# A minibinder against a HicA family toxin

The target is a bacterial HicA family toxin from a type II toxin-antitoxin system.

Target sequence: MPKNIPSLKPKELIKLLEQAGCTFHREGKGDHCLYTREVDGKRRVVPIYMGAREMSPGYVLRIFRQFGFTDEEVESLLS

Starting binder: SKSPSEDLREFSEQLMATFREFIREAEREVRRARRRGEPGPEDDVRQLKRSMREERAHYRERIRRLEEEERRRSQ

Co-folded model of the target and the binder:
């Protein structure tokens, strides 16, 4: 379990995802955007809610895990 | 050597799987909050389910159009 996962605003999360190699795919209907990441020849796609004021630590961690980042990678990206 | 419709179908299936995973976890959080007598994220569950339905419909239509186009080209 990664320690000290922060809450993040959507734009802060997006900046970190892009720095980590995730790519904007498109806006969805409603308040979400789709981001993708290629891992070992497989494409991961994750919806990111842009209308939230702040994303809880649990949600932040789940997003990174859905992209296939290890807990160690998550700790590194967030420290 | 996947066709465009096959690629899009795989993408859509991955997206639906991600939505289902998020919904399952949010539903677990609702149950945990109920056990504590606290408000839970029921609105998040509803929002996720709505978004999943909208995205499923969006990709079904795009896939249908691609499959029709691919059939025409193979004739």
């Amino acid at each position: 379990m990664p320690k000290n996962i922060p809450s993040l605003k959507p734009k802060e999360l997006i900046k970190l995802l892009e720095q980590a190699g995730c790519t904007f795919h498109r806006e969805g209907k409603g308040d979400h955007c789709l981001y993708t990441r290629e891992v070992d020849g497989k494409r991961r796609v994750v919806p990111i809610y842009m209308g939230a004021r702040e994303m809880s630590p649990g949600y932040v961690l789940r997003i990174f895990r859905q992209f296939g980042f290890t807990d160690e990678e998550v700790e590194s990206l967030l420290s | 050597s996947k066709s465009p419709s096959e690629d899009l179908r795989e993408f859509s299936e991955q997206l639906m799987a991600t939505f289902r995973e998020f919904i399952r976890e949010a539903e677990r959080e609702v149950r945990r909050a109920r056990r504590r007598g606290e408000p839970g994220p029921e609105d998040d569950v509803r929002q996720l389910k709505r978004s999943m339905r909208e995205e499923r419909a969006h990709y079904r239509e795009r896939i249908r159009r691609l499959e029709e186009e691919e059939r025409r080209r193979s004739q």

All structures and binding outcomes described here are computed, not measured.

## The first helix and its neighbors

The first mutant puts tryptophan in place of Gln14 and methionine in place of Leu48. In the starting binder, the initial incumbent, Gln14 hydrogen-bonds to the backbone of target Arg43, while Leu48 has no stable contact. This mutant is predicted to bind far more weakly. No reliable bound structure emerges, so neither replacement can be singled out.

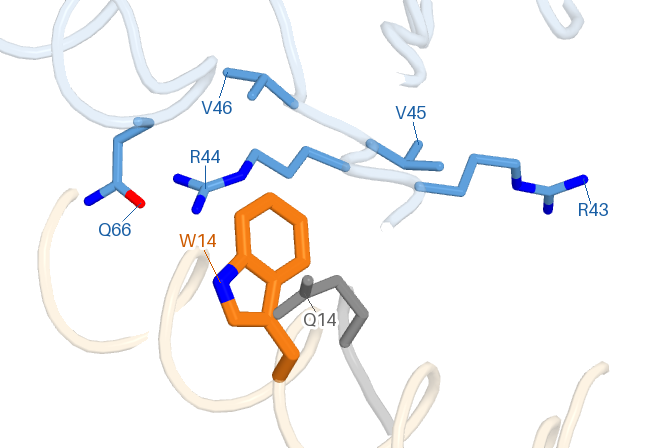
Tryptophan (orange) in place of Gln14 (gray), with target residues including Arg43, Val45 and Gln66 in blue. In every panel, a dashed line is a polar contact in that particular model; the discussion ignores those that don't recur across predictions.

Next, arginine stands in place of Phe11, valine in place of Leu15 and leucine in place of Glu21. Phe11 rests against target His25, Thr36, Arg43 and Val45, Leu15 meets target Leu34 and Val45, and Glu21 grazes target Gln66. If the binder takes on these replacements, its predicted engagement will be severely impaired. Its placement becomes uncertain, leaving lost nonpolar packing as only a possible cause.

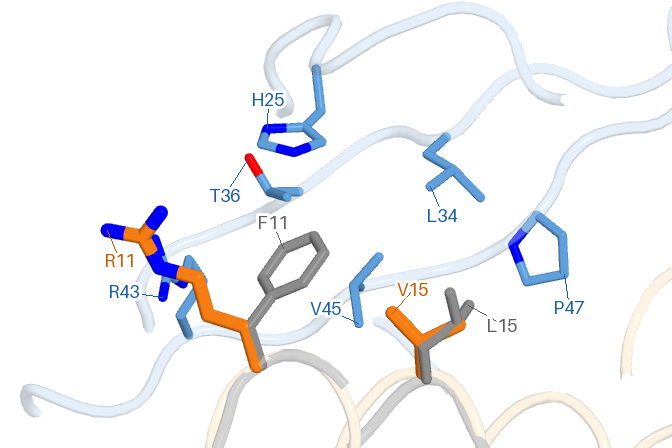
Arginine in place of Phe11 and valine in place of Leu15, overlaid on the earlier pose near target His25, Leu34 and Val45.

Binder Phe22 lies against target Val46, Pro47, Tyr59, Arg62 and Gln66, Glu25 pairs with target Arg62, and the binder's own Tyr59 hydrogen-bonds to target Arg26. Threonine in place of Phe22, with glutamine in place of both Glu25 and Tyr59, yields a binder predicted to grip less firmly. Thr22 reaches only target Tyr59 and Arg62, and the glutamines lose the salt bridge and hydrogen bond. Any of these losses could contribute.

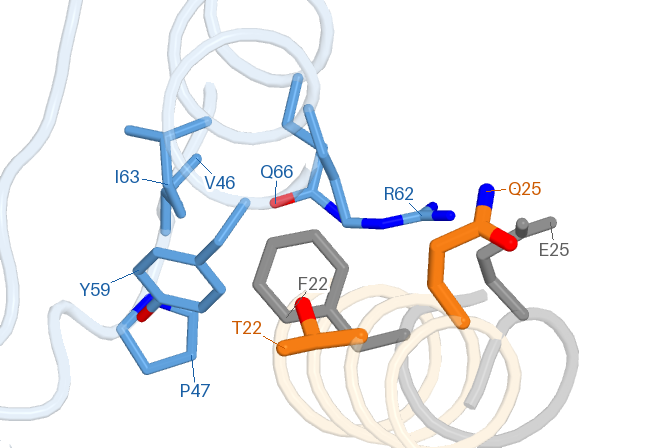
Threonine in place of Phe22 and glutamine in place of Glu25, near target Pro47, Tyr59 and Arg62.

Another mutant has leucine in place of Phe19, which contacts target Pro47, and glutamine in place of Glu25, the partner of target Arg62. With the incumbent as the baseline, the pair sharply lowers predicted affinity. The modelled complex is too uncertain to show why.

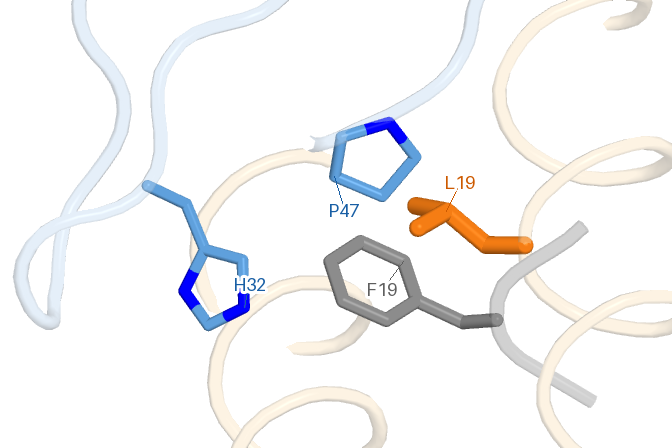
Leucine in place of Phe19, near target His32 and Pro47.

Aspartate in place of Glu21 and methionine in place of Phe22 alter a glancing contact with target Gln66 and the ring that spans target Pro47 and the nearby helix. This mutant is expected to bind far more strongly, and it becomes the incumbent. Asp21 hydrogen-bonds to target Gln66, while Met22 lies against target Pro47, Arg62 and Gln66. Binder Asp44 gains a salt bridge to target Arg62 as Glu25 loses one, and Gln14 gains a hydrogen bond to target Arg43. Flexible methionine and shorter aspartate may fit this surface better, although their effects cannot be separated.

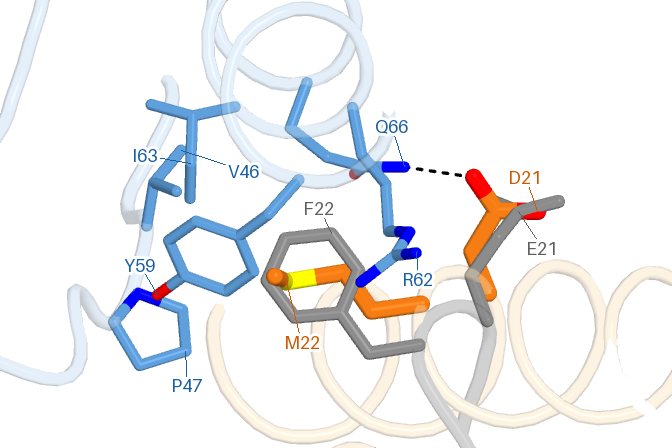
Methionine in place of Phe22 and aspartate in place of Glu21, near target Pro47, Arg62 and Gln66.

## The target's strands and charged patches

Valine now goes in place of Phe11, tyrosine in place of His58 and histidine in place of binder Arg62. Phe11 covers the target's strands, His58 touches target Arg26, and the binder's arginine sits near that same positive charge. With these replacements, engagement is expected to be greatly impaired. Val11 retains only target Val45, Tyr58 meets target Arg26 and Lys29, and His62 has no lasting contact. Any relief of charge repulsion is apparently outweighed, though the responsible replacement is unclear.

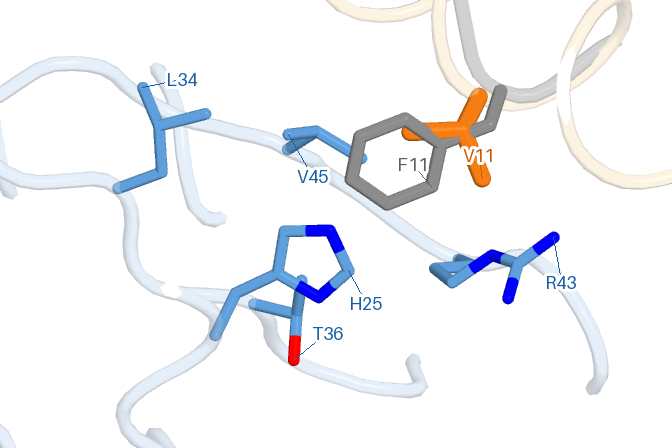
Valine in place of Phe11, near target His25, Thr36, Arg43 and Val45.

Binder Phe19 and Glu25 touch target Pro47 and Arg62, respectively, while Glu55 forms a salt bridge with target Arg26 and a hydrogen bond with target His32. Arginine in place of both Phe19 and Glu25, with tyrosine in place of Glu55, yields a binder expected to grip far less firmly. No dependable pose results. The shift toward positive charge plausibly suits this arginine-rich site poorly.

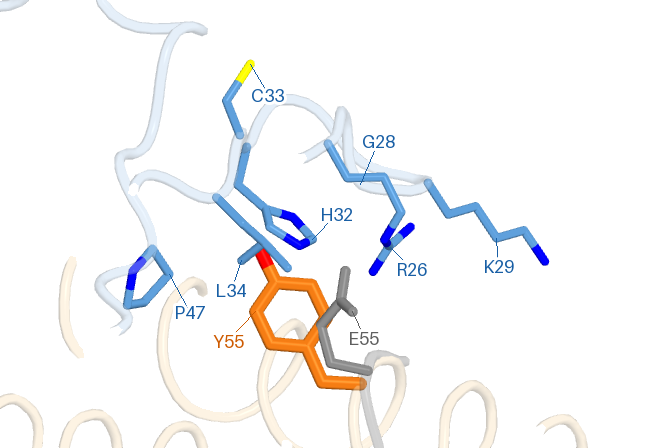
Tyrosine in place of Glu55, overlaid on the earlier pose near target Arg26, His32 and Leu34.

Glycine in place of Met22 removes the side chain against target Pro47, Arg62 and Gln66, and phenylalanine in place of Glu55 changes the partner of target Arg26 and His32. Relative to the incumbent, the pair greatly lowers computed affinity. Gly22 scarcely reaches the target, while Phe55 contacts target Lys29, His32, Leu34 and Pro47. This new packing seemingly cannot repay the loss of the methionine and the glutamate's polar bonds.

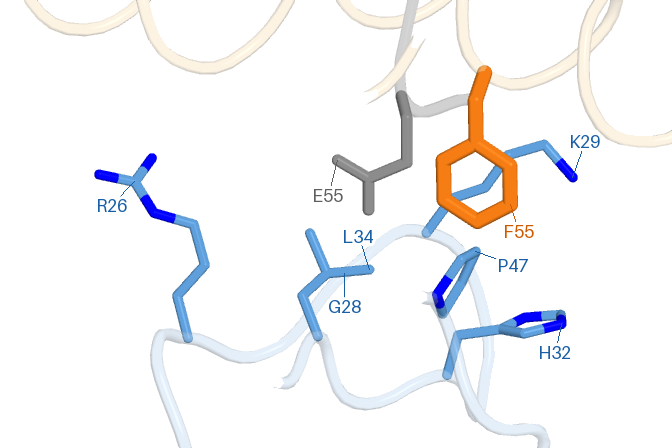
Phenylalanine in place of Glu55, near target Arg26, Lys29, His32 and Leu34.

The next mutant carries leucine in place of Glu25 and tryptophan in place of both Glu29 and His58. Both glutamates contact target Arg62, Glu29 through a salt bridge, and His58 leans on target Arg26. The mutant is predicted to show far weaker binding. It cannot be placed reliably, so added bulk and lost negative charge remain tentative explanations.

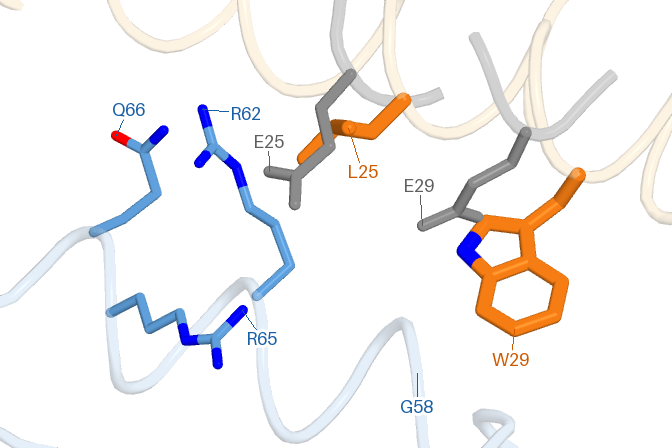
Leucine in place of Glu25 and tryptophan in place of Glu29, near target Gly58, Arg62 and Arg65.

Leucine in place of Asp7, which brushes target Arg43, accompanies aspartate in place of Glu29, which pairs with target Arg62. If the binder takes on both, engagement is predicted to be preserved, and the incumbent stays. Leu7 makes no persistent contact, and Asp29 keeps the salt bridge, suggesting that a shorter acid suffices here.

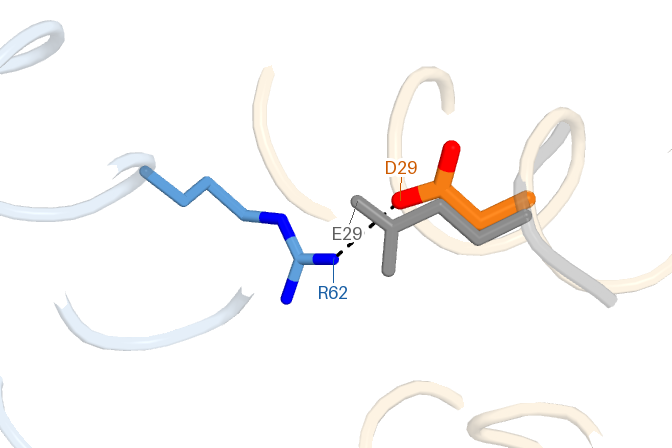
Aspartate in place of Glu29, beside target Arg62.

## Around the target's Lys29 loop

Binder Glu54 hydrogen-bonds to the backbone of target Gly30, and binder Tyr59 to target Arg26. Asparagine in place of Glu54 and aspartate in place of Tyr59 yield a binder predicted to hold less firmly. Asn54 bonds to the backbone of target Lys29, and Asp59 forms a salt bridge with target Arg26, which loses its packing against binder His58. A new ion pair may not cover the cost of shedding water and disturbing its neighbors.

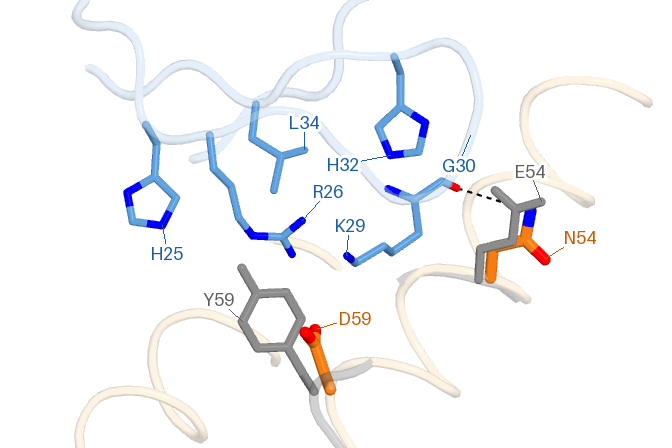
Asparagine in place of Glu54 and aspartate in place of binder Tyr59, near target Arg26, Lys29 and Gly30.

Aspartate in place of Glu10, asparagine in place of Asp44 and arginine in place of Glu54 alter residues that respectively skim target Arg43, pair with target Arg62 and bond to target Gly30. Against the incumbent, they steeply lower predicted affinity. Asp10 and Asn44 have no stable partners, while Arg54 lies against target Lys29. Losing negative charge beside a basic surface may contribute.

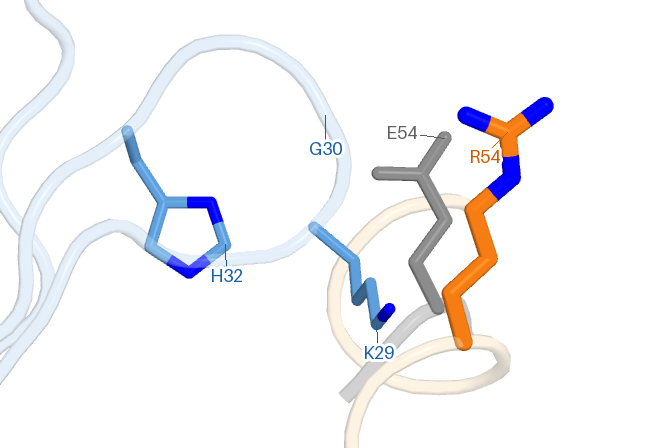
Arginine in place of Glu54, near target Lys29, Gly30 and His32.

Another mutant combines tyrosine in place of Phe11, arginine in place of Glu54 and tryptophan in place of Glu55. The original residues contact the target's strands, its Gly30 backbone, and its Arg26 and His32, respectively. Binding is expected to be far weaker. The binder shifts: Tyr11 hydrogen-bonds to target His25, Arg54 disengages, and Trp55 meets target Gly28 and Leu34. Loss of Glu55's polar bonds is again a plausible cause.

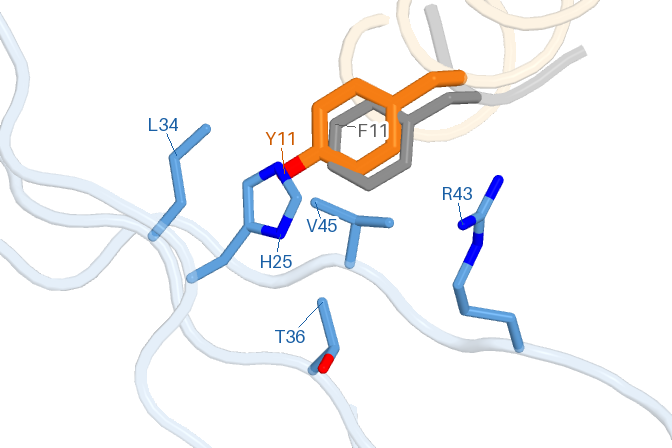
Tyrosine in place of Phe11, near target His25, Arg43 and Val45.

Next come asparagine in place of Asp7, methionine in place of Asp44 and histidine in place of Ser51. Asp7 grazes target Arg43, Asp44 pairs with target Arg62, and Ser51 hydrogen-bonds to target His32. With these replacements, predicted engagement is enhanced, and the mutant becomes the incumbent. Met44 trades the salt bridge for packing against target Tyr49 and Tyr59. His51 lies against target Gly30, Asp31, His32 and Tyr49 and bonds to the Asp31 backbone. Since Asn7 has no lasting contact, the gain probably reflects broader coverage by one or both larger side chains.

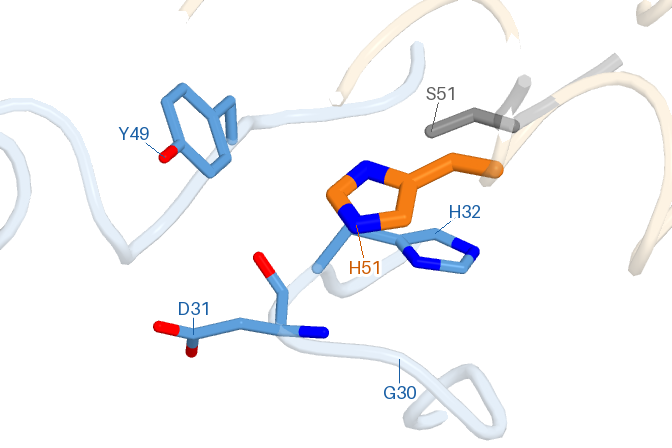
Histidine in place of Ser51, near target Gly30, Asp31, His32 and Tyr49.

Binder Phe11 still covers the target's strands, while His51 and Glu54 bond to its loop backbone. Glutamine in place of Phe11, asparagine in place of His51 and arginine in place of Glu54 yield a binder expected to grip about as firmly, so the incumbent stays. Gln11 touches only target Val45, but Asn51 bonds to target Asp31 and His32, and Arg54 to the backbone of target Lys29. These bonds, with a restored salt bridge from Glu25 to target Arg62, may offset the lost ring.

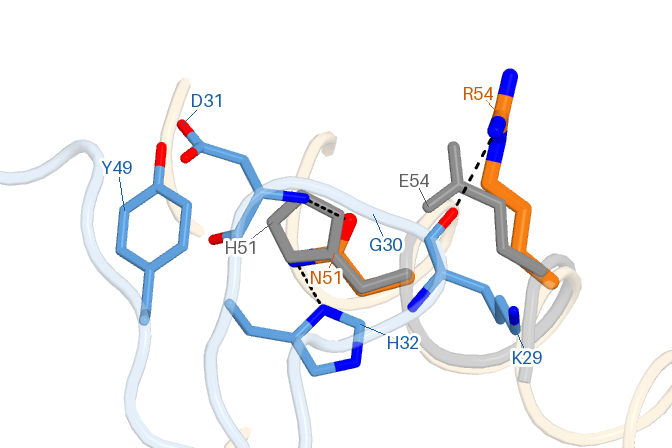
Asparagine in place of His51 and arginine in place of Glu54, near target Lys29, Asp31 and His32.

## Across both binder helices

Serine goes in place of Gln14, valine in place of Met22 and threonine in place of Glu55. In the incumbent, Gln14 bonds to the backbone of target Arg43 and Val45, Met22 meets target Tyr59, Arg62 and Ile63, and Glu55 holds target Arg26 and His32. From this baseline, the replacements greatly lower modelled affinity. The binder docks differently, with Ser14 at target Gly30, Val22 at target Leu34 and Val45, and Thr55 at target Arg62 and Gln66. Together, the shorter side chains apparently cannot sustain the original arrangement.

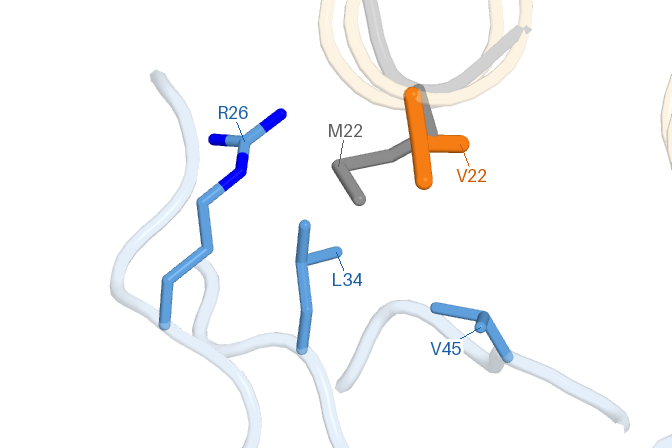
Valine in place of Met22, with the old binder overlaid on the new pose near target Arg26, Leu34 and Val45.

Aspartate in place of both Gln14 and His51 changes two partners of the target's backbone, while tryptophan in place of Gln47 changes a contact with target Tyr49. This mutant is predicted to bind more weakly than the incumbent. Asp14 pairs with target Arg43, Trp47 still meets target Tyr49, and Asp51 bonds to target His32. Neither aspartate keeps the backbone hydrogen bonds, which may explain the decline.

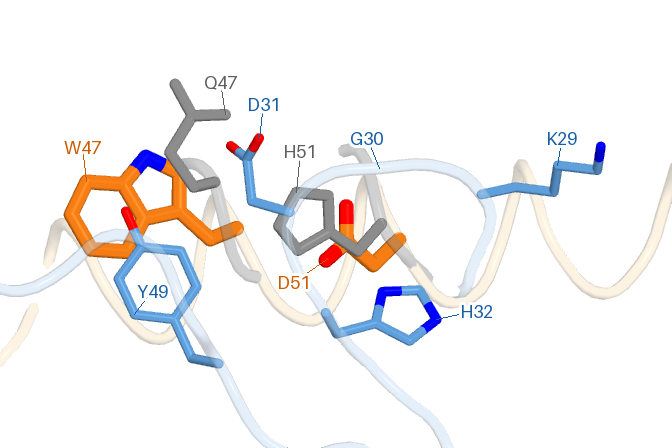
Aspartate in place of His51 and tryptophan in place of Gln47, near target Asp31, His32 and Tyr49.

Isoleucine in place of Phe11 and leucine in place of Met22 alter packing against the target's strands and helix, respectively. If the binder takes on both, engagement is expected to be preserved, and neither is carried forward. Ile11 touches only target Val45, while Leu22 keeps methionine's partners and adds target Pro47. Glu25 also regains its salt bridge to target Arg62, so gains and losses may balance.

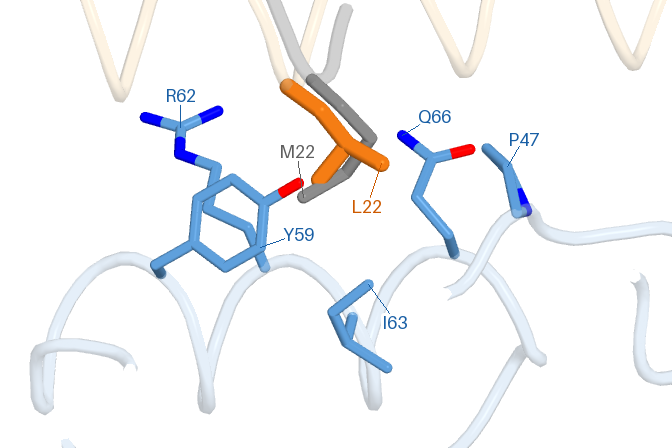
Leucine in place of Met22, near target Pro47, Tyr59, Arg62 and Ile63.

## The whole interface

The best design, predicted to bind far more strongly than the start, has asparagine in place of Asp7, aspartate in place of Glu21, methionine in place of both Phe22 and Asp44, and histidine in place of Ser51.

Final binder: SKSPSENLREFSEQLMATFRDMIREAEREVRRARRRGEPGPEDMVRQLKRHMREERAHYRERIRRLEEEERRRSQ

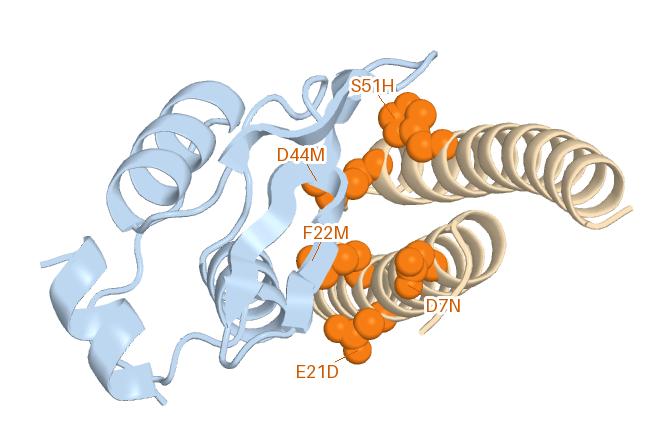
The final complex, with the target pale blue, the binder pale orange and side chains that differ from the start as orange spheres.

On the binder's first helix, the predictions favor Gln14 bonding to the target's strand backbone, alongside the unvaried Thr18, and nonpolar Leu15 and Phe19 around target Pro47. Against the target's helix, they favor Asp21 near target Arg62 and Gln66, methionine or leucine at position 22, and acids at 25 and 29. Position 11 can do without its aromatic ring in some combinations.

On the second helix, they favor Met44 against the target's tyrosines, histidine or asparagine at 51 to reach the loop backbone, Glu55 bridging target Arg26 and His32, and binder Tyr59 bonding to that same arginine.

They disfavor glycine, valine or threonine at position 22, loss of Glu55, trading backbone hydrogen bonds for new charges, and removing several acids that face the target's arginines. Because every mutant combines replacements, each preference for a single position remains an inference.